User: The target is a cupin domain-containing protein from Bacteroidota, and the binder is a nanobody.

Target sequence: MKAYRLFTTADGHSAFEEGKITTLQHIAADYFFIQEDDASRLAFDWHPAPRRQVVITLRGTLEFTVTDGSTFLLQPGDILVAADISGSGHKWRRLSEESWVRAYVVLEDGKDDGFVVNGK

Starting nanobody: QLQLVESGGGLVQPGGSLRLSCEASGFTFSDANMYWYRQAPGKQRELVAFILTSGDAIYADSVKGRFTISRDNAKNTVYLQMNSLRPEDTAIYYCAKWMLIGYDFDLYWGKGTPVTVSS

Co-folded model of the target and the binder:
């Protein structure tokens, strides 16, 4: 499964890395919930992740931006590991006419997120 | 009790300058990133600038080179120095910080300070 991981750099900014969640990988979680955005929600400005969580996009296409201006897309079936819980965080904008529908899987503290960086 | 109190707004001619202040209380100021937003009449609130706990600043493209955000942790105060003001900078300016209220992660807003740029 294609995935991105957001993280806080040593200087308090944000960055991302490209990778995957391997099929059948077990990920320890406290709980999960679904969020469907209102049709008028087109963007969300700079914010850190409120907690370590896996975000699974079910509908919609989003562009995420980190502090150096670089971007990545989330499409249906893409996985985001949001671990930039401090610092500048990230922002996003909706590119699709469909609203963003996603599952938030809140990770258990201290447990591995299952993310494997590409080329490592 | 958390409070954000903005001041320093007013009427200014195009090309002029203003310095906004936001005095904060009710939390450990040095541990928080601080944000300036603005809302022009009939428009959505938009981010102007924010400053990290490290002192590093991030700006919206529309204000880069004209506005400077700074903080004084000893005074629990964040500032916005606005130079080369334009009529499109006319807005209510809000100080804000992110906070977790129950399970909701959202911005806590000050009451705002109005800025009018007109001849």
């Amino acid at each position: 499964m294609k995935a991105y991981r957001l993280f806080t750099t040593a200087d308090g900014h944000s960055a991302f890395e490209e990778g995957k969640i391997t099929t059948l990988q077990h990920i320890a979680a406290d709980y999960f919930f679904i969020q469907e955005d209102d049709a008028s929600r087109l963007a969300f400005d700079w914010h850190p992740a409120p907690r370590r969580q896996v975000v699974i996009t079910l509908r919609g296409t989003l562009e995420f931006t980190v502090t150096d201006g670089s971007t990545f897309l989330l499409q249906p079936g893409d996985i985001l590991v949001a671990a930039d819980i401090s610092g500048s965080g990230h922002k996003w904008r909706r590119l699709s006419e469909e609203s963003w529908v996603r599952a938030y899987v809140v990770l258990e503290d201290g447990k591995d997120d299952g993310f494997v960086v590409n080329g490592k | 009790q958390l409070q954000l109190v903005e001041s320093g707004g007013g009427l200014v001619q195009p090309g002029g300058s203003l310095r906004l202040s936001c005095e904060a209380s009710g939390f450990t100021f040095s541990d928080a990133n601080m944000y300036w937003y603005r809302q022009a009449p009939g428009k959505q609130r938009e981010l102007v600038a924010f400053i990290l706990t490290s002192g590093d600043a991030i700006y919206a493209d529309s204000v880069k080179g004209r506005f400077t955000i700074s903080r004084d942790n000893a005074k629990n105060t964040v500032y916005l120095q606005m130079n080369s003001l334009r009529p499109e900078d006319t807005a209510i300016y809000y100080c804000a910080k992110w906070m977790l209220i129950g399970y909701d992660f959202d911005l806590y807003w000050g009451k705002g300070t109005p800025v009018t740029v007109s001849s």

Where do they meet?

Model: The site lies mostly in the target's loops, around F44 to R51 and G87 and S88, with strand residues such as H13 alongside. All structures and outcomes here are computed predictions, with no experimental measurement behind them. Numbering is sequential along each chain and follows no antibody scheme.

In the nanobody's CDR1, N33 hydrogen-bonds to the backbone of target G87. Framework L47 rests on target D45 and W46. In CDR2, F50 covers target W46 and S88, L52 meets target G87 and S88, and D56 hydrogen-bonds to target H13. In CDR3, W98 lies against target F44 and H47 and bonds to the W46 backbone, the Y103 backbone bonds to target R51, and F105 sits on target P48 and P50.

User: What does I58T do?

Model: It is predicted to be neutral, so the starting design stays. In CDR2, I58 only grazes target H13, W46, T67 and S88, and threonine makes no lasting contact. The bond from binder D56 to target H13 also drops out, without evident cost in this design.

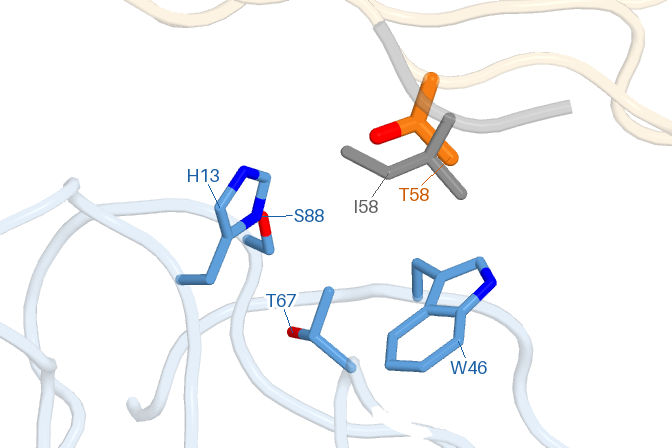
I58T beside target H13, W46, T67 and S88, with the old side chain gray, the new one orange and target residues blue. Dashes in these pictures mark polar contacts in a single prediction; some don't hold up in repeat predictions, and the text doesn't count them.

User: And S54T?

Model: This ranks far better and becomes the best design so far. Either residue at this CDR2 position just brushes target D11, but binder L52 now also lies against target G12 and H13, and binder I58 against target T67. The added methyl group may help settle the loop against the target.

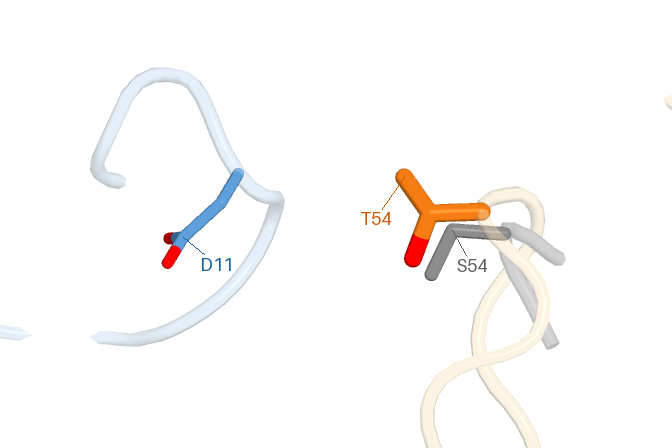
S54T next to target D11.

User: What about A32S+I101T?

Model: The pair is predicted to be beneficial and is carried forward with S54T. Neither position 32 in CDR1 nor 101 in CDR3 touches the target consistently, before or after. The contacts do not explain the gain, and neither change can be credited alone.

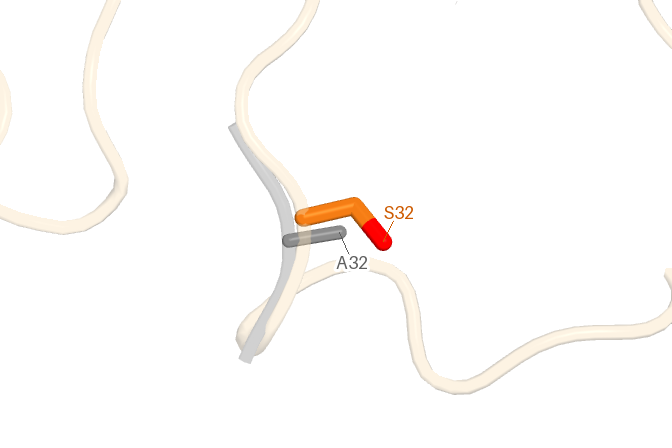
A32S, with no target residue near enough to draw.

User: How does D56N+Y103E fare?

Model: It ranks worse than the best design so far. Binder N56 bonds to the backbone of target D11 instead of to H13. Binder Y103 lies against target Y31; E103 keeps that contact and the backbone bond to target R51, adding a hydrogen bond to Y31, contact with target F33 and a salt bridge to R51. Elsewhere, binder Y37 and W98 gain bonds to target D45 and the W46 backbone respectively, while W98 leaves target P48. The new polar contacts may not repay the cost of shedding water.

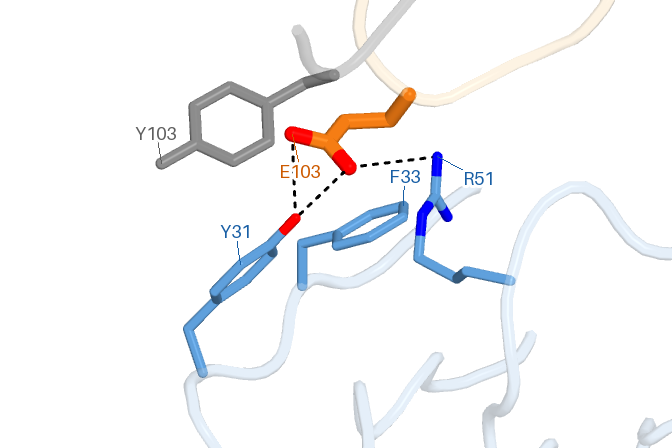
Y103E among target Y31, F33 and R51.

User: What happens with L52Q?

Model: The design ranks far worse. The binder's leucine fits against target G12, H13, G87 and S88, whereas with glutamine the nanobody cannot be placed reliably. Glycines leave backbone exposed for close packing, which probably suits a nonpolar side chain better than a flexible amide.

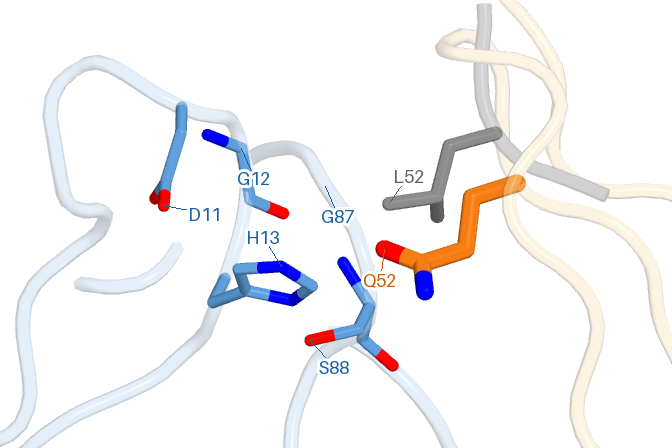
L52Q with target D11, G12, H13, G87 and S88.

User: And T54N?

Model: It ranks about the same, so T54 stays. Asparagine turns a glancing contact with target D11 into a hydrogen bond to its backbone, while binder L52 loses contact with target G87. The two effects may cancel.

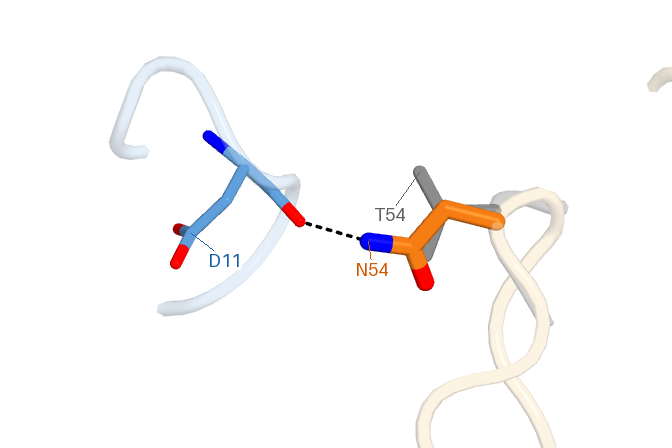
T54N beside target D11.

User: What does D56S do?

Model: It is predicted to be strongly deleterious. The binder's aspartate bonds to target H13, while serine merely skims target D11. That suggests the carboxylate's reach or charge matters, although the same bond disappears harmlessly with I58T, so its loss may not be the whole explanation.

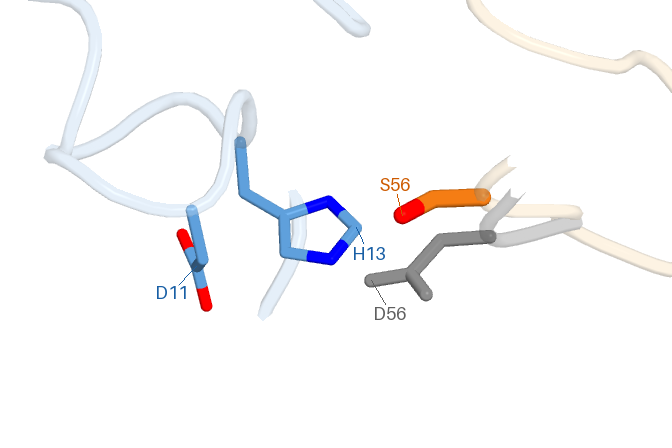
D56S near target D11 and H13.

User: How about N33R?

Model: This ranks far worse. The binder's asparagine bonds to the backbone of target G87; with arginine, no dependable arrangement of the complex emerges. A long, charged side chain plausibly lacks room so close to the target's loop.

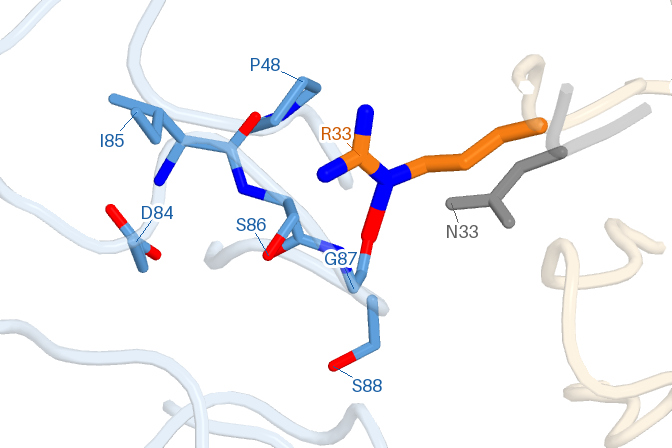
N33R with target P48 and the stretch from D84 to S88.

User: And F105L?

Model: The prediction is strongly deleterious. Binder F105 spans target P48 and P50, but leucine reaches only P48. Aromatic faces stack well against proline rings, and a smaller, branched side chain appears to be a poor substitute despite being hydrophobic.

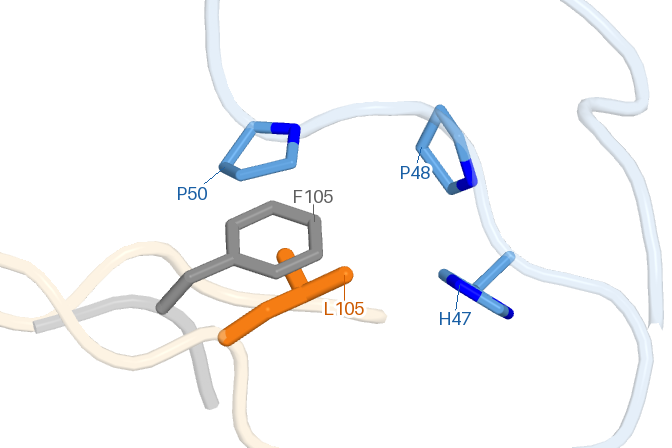
F105L beside target H47, P48 and P50.

User: What comes of Y35F?

Model: It ranks far worse. In CDR1, Y35 lightly touches target W46, P48 and G87, and phenylalanine keeps only the touch on W46. Binder L47 and L52 lose target D45 and G87 respectively, although binder Y37 gains a bond to target D45, I58 meets target H13 and W98 meets target W46. Only a hydroxyl is removed, so it may help seat the surrounding interface.

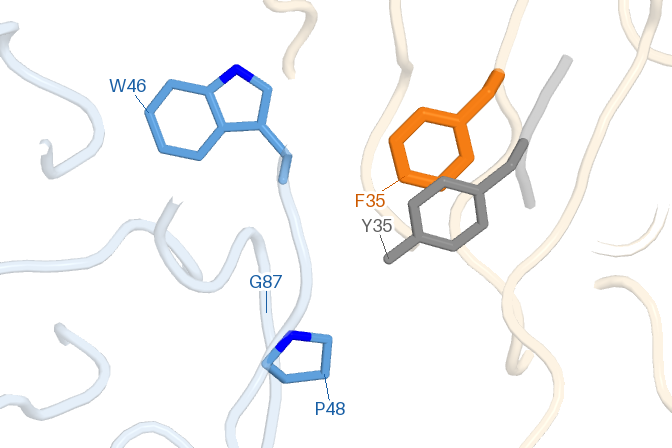
Y35F near target W46, P48 and G87.

User: What about F105Y?

Model: That design ranks worse. Tyrosine retains target P48 and P50 and adds A49, and binder D104 gains a salt bridge to target R51. These contacts do not account for the decline; perhaps the hydroxyl is awkward to accommodate on this nonpolar patch.

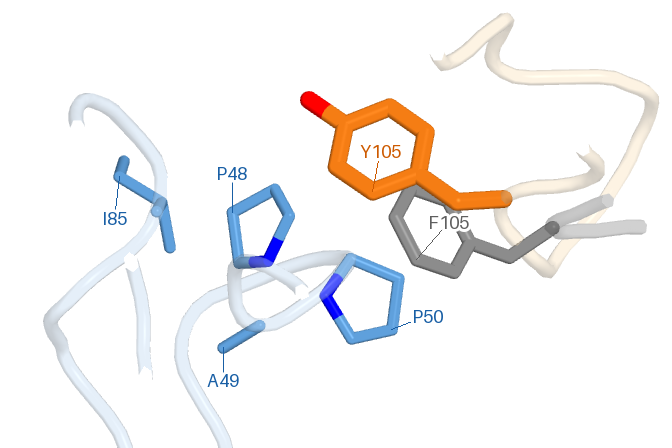
F105Y with target P48, A49, P50 and I85.

User: And Y35Q+F105W?

Model: Together they rank far worse. Binder Q35 gives up tyrosine's light contacts. W105 still covers the target's prolines, adds target H47 and bonds to the P48 backbone, while binder Y103 gains target F33. Given Y35F, losing the tyrosine is a plausible cause, but tryptophan's own effect is not isolated.

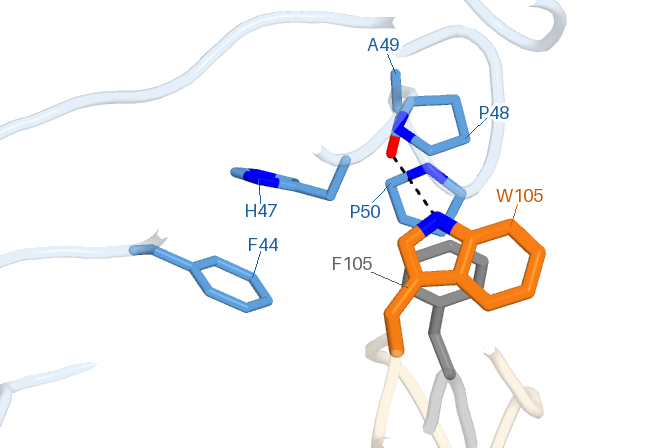
F105W with target F44 and H47 to P50.

User: How does D56E+Y103H compare?

Model: It is predicted to be deleterious. Binder E56 preserves the bond to target H13. H103 keeps target Y31 and adds F33 but lacks the backbone bond to target R51, and binder L52 slips off target G12. Either change could be responsible, perhaps by shifting how the nanobody sits.

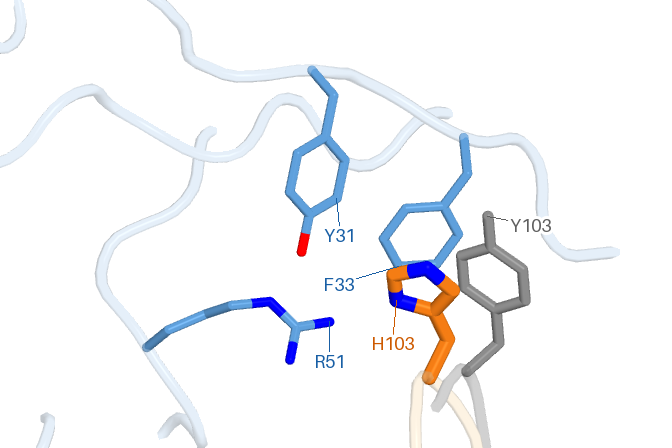
Y103H near target Y31, F33 and R51, with the old binder laid onto the new pose.

User: What does N33V do?

Model: It ranks better, and joins S54T and A32S+I101T in the best design so far. The hydrogen bond to the backbone of target G87 gives way to packing against that glycine. Taken with N33R, this suggests that a compact fit matters more here than a polar bond.

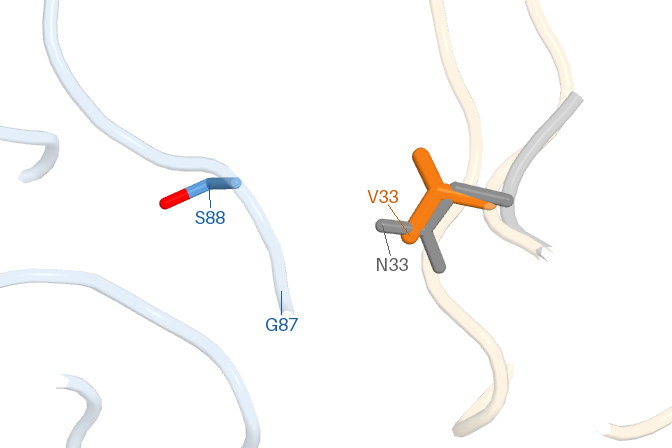
N33V beside target G87 and S88.

User: And F50W?

Model: Against the design carrying V33, it ranks worse. Tryptophan stays on target W46 and trades packing against S88 for a bond to its backbone. Binder I58 gains target H13 and S88, but binder L47 loses target D45. The larger ring may disturb the fit of its neighbours.

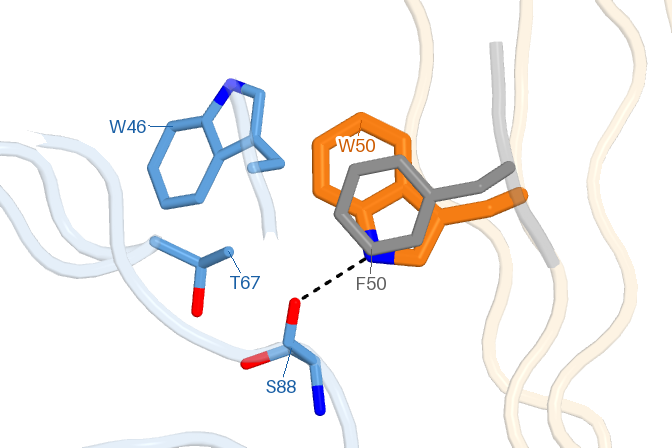
F50W with target W46, T67 and S88.

User: What about F50L+F105Q?

Model: The combination is predicted to be strongly deleterious. Binder L50 keeps target W46 but loses S88. Q105 still meets target P50, but bonds to the P48 backbone instead of lying against that proline. Losing aromatic surface probably hurts, though each change's share is unknown.

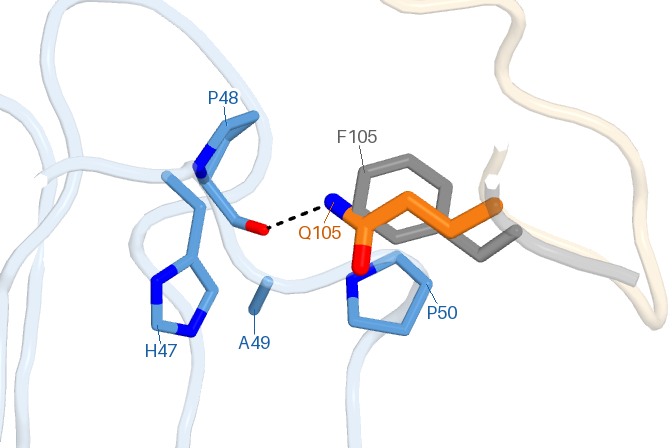
F105Q beside target H47, P48, A49 and P50.

User: How does F50S fare?

Model: It ranks far worse. The binder ring covering target W46 and S88 is gone, and the nanobody's placement becomes uncertain. Serine is presumably too small and polar to cover a tryptophan.

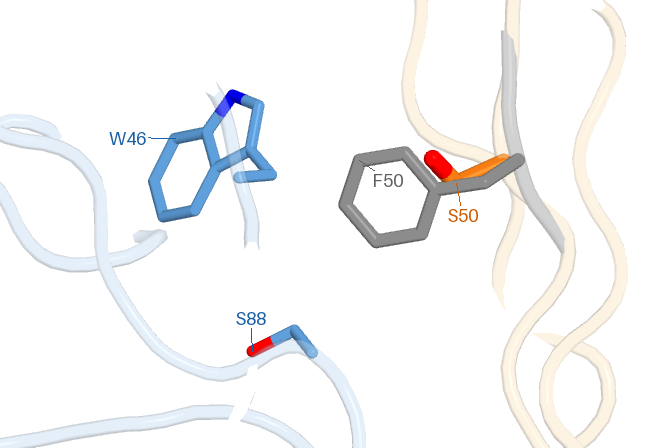
F50S near target W46 and S88, with the variant laid onto the earlier design's pose.

User: And L52Q+W98T?

Model: This also ranks far worse, with no trustworthy model of the complex. It removes the leucine against target G12, H13, G87 and S88, and the tryptophan against target F44, H47 and P48. L52Q alone is strongly deleterious in an earlier design, so the cost of W98T cannot be separated.

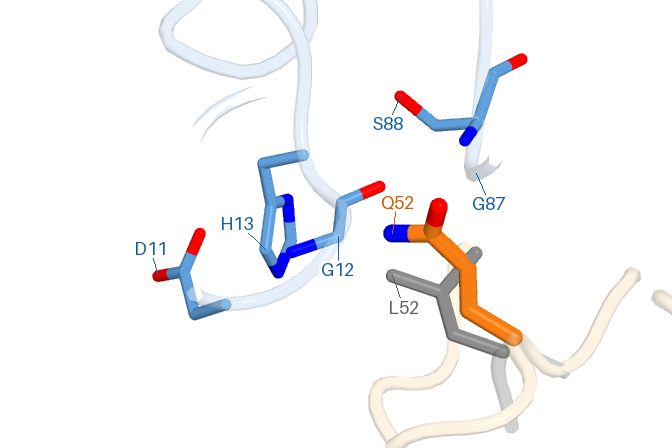
L52Q with target D11, G12, H13, G87 and S88, the variant laid onto the earlier design's pose.

User: Which design is best overall?

Model: The one carrying A32S+N33V+S54T+I101T. It ranks far better than the start, and its interface is predicted with confidence.

Final sequence: QLQLVESGGGLVQPGGSLRLSCEASGFTFSDSVMYWYRQAPGKQRELVAFILTTGDAIYADSVKGRFTISRDNAKNTVYLQMNSLRPEDTAIYYCAKWMLTGYDFDLYWGKGTPVTVSS

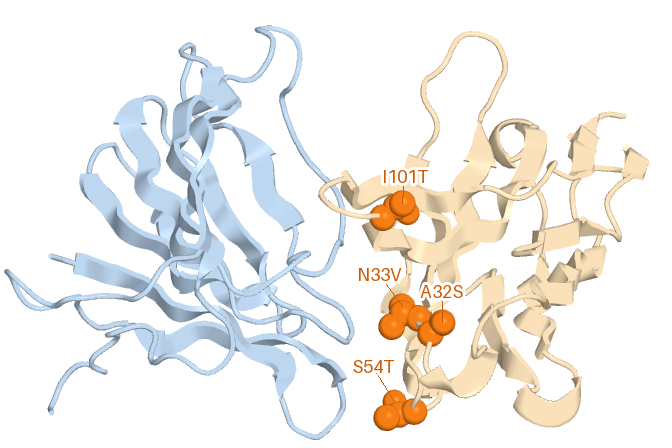
The whole final complex, with the target pale blue, the binder pale orange and side chains that differ from the start as orange spheres.

User: What does this target want from a binder?

Model: The predictions favor close, largely nonpolar packing over its loops. That means phenylalanine at binder 50 against target W46 and S88, phenylalanine at 105 across target P48 and P50, leucine at 52 against the target's glycines and H13, and a compact valine at 33 on target G87. Binder L47, I58, W98 and Y103 complete the modelled surface, though 58 tolerates threonine and the others are never changed alone.

Among the binder's polar groups, they favor tyrosine at 35, threonine or asparagine at 54, and aspartate at 56 facing target H13, despite the like charge of target D11 nearby. Binder S32 and T101 are favored as a pair.

They argue against arginine at binder 33, glutamine at 52, serine at 56, removing the hydroxyl at 35, and shrinking or enlarging either phenylalanine. Extra hydrogen bonds and salt bridges often appear in designs that rank worse, so the predictions favor preserving the fit over adding polar contacts.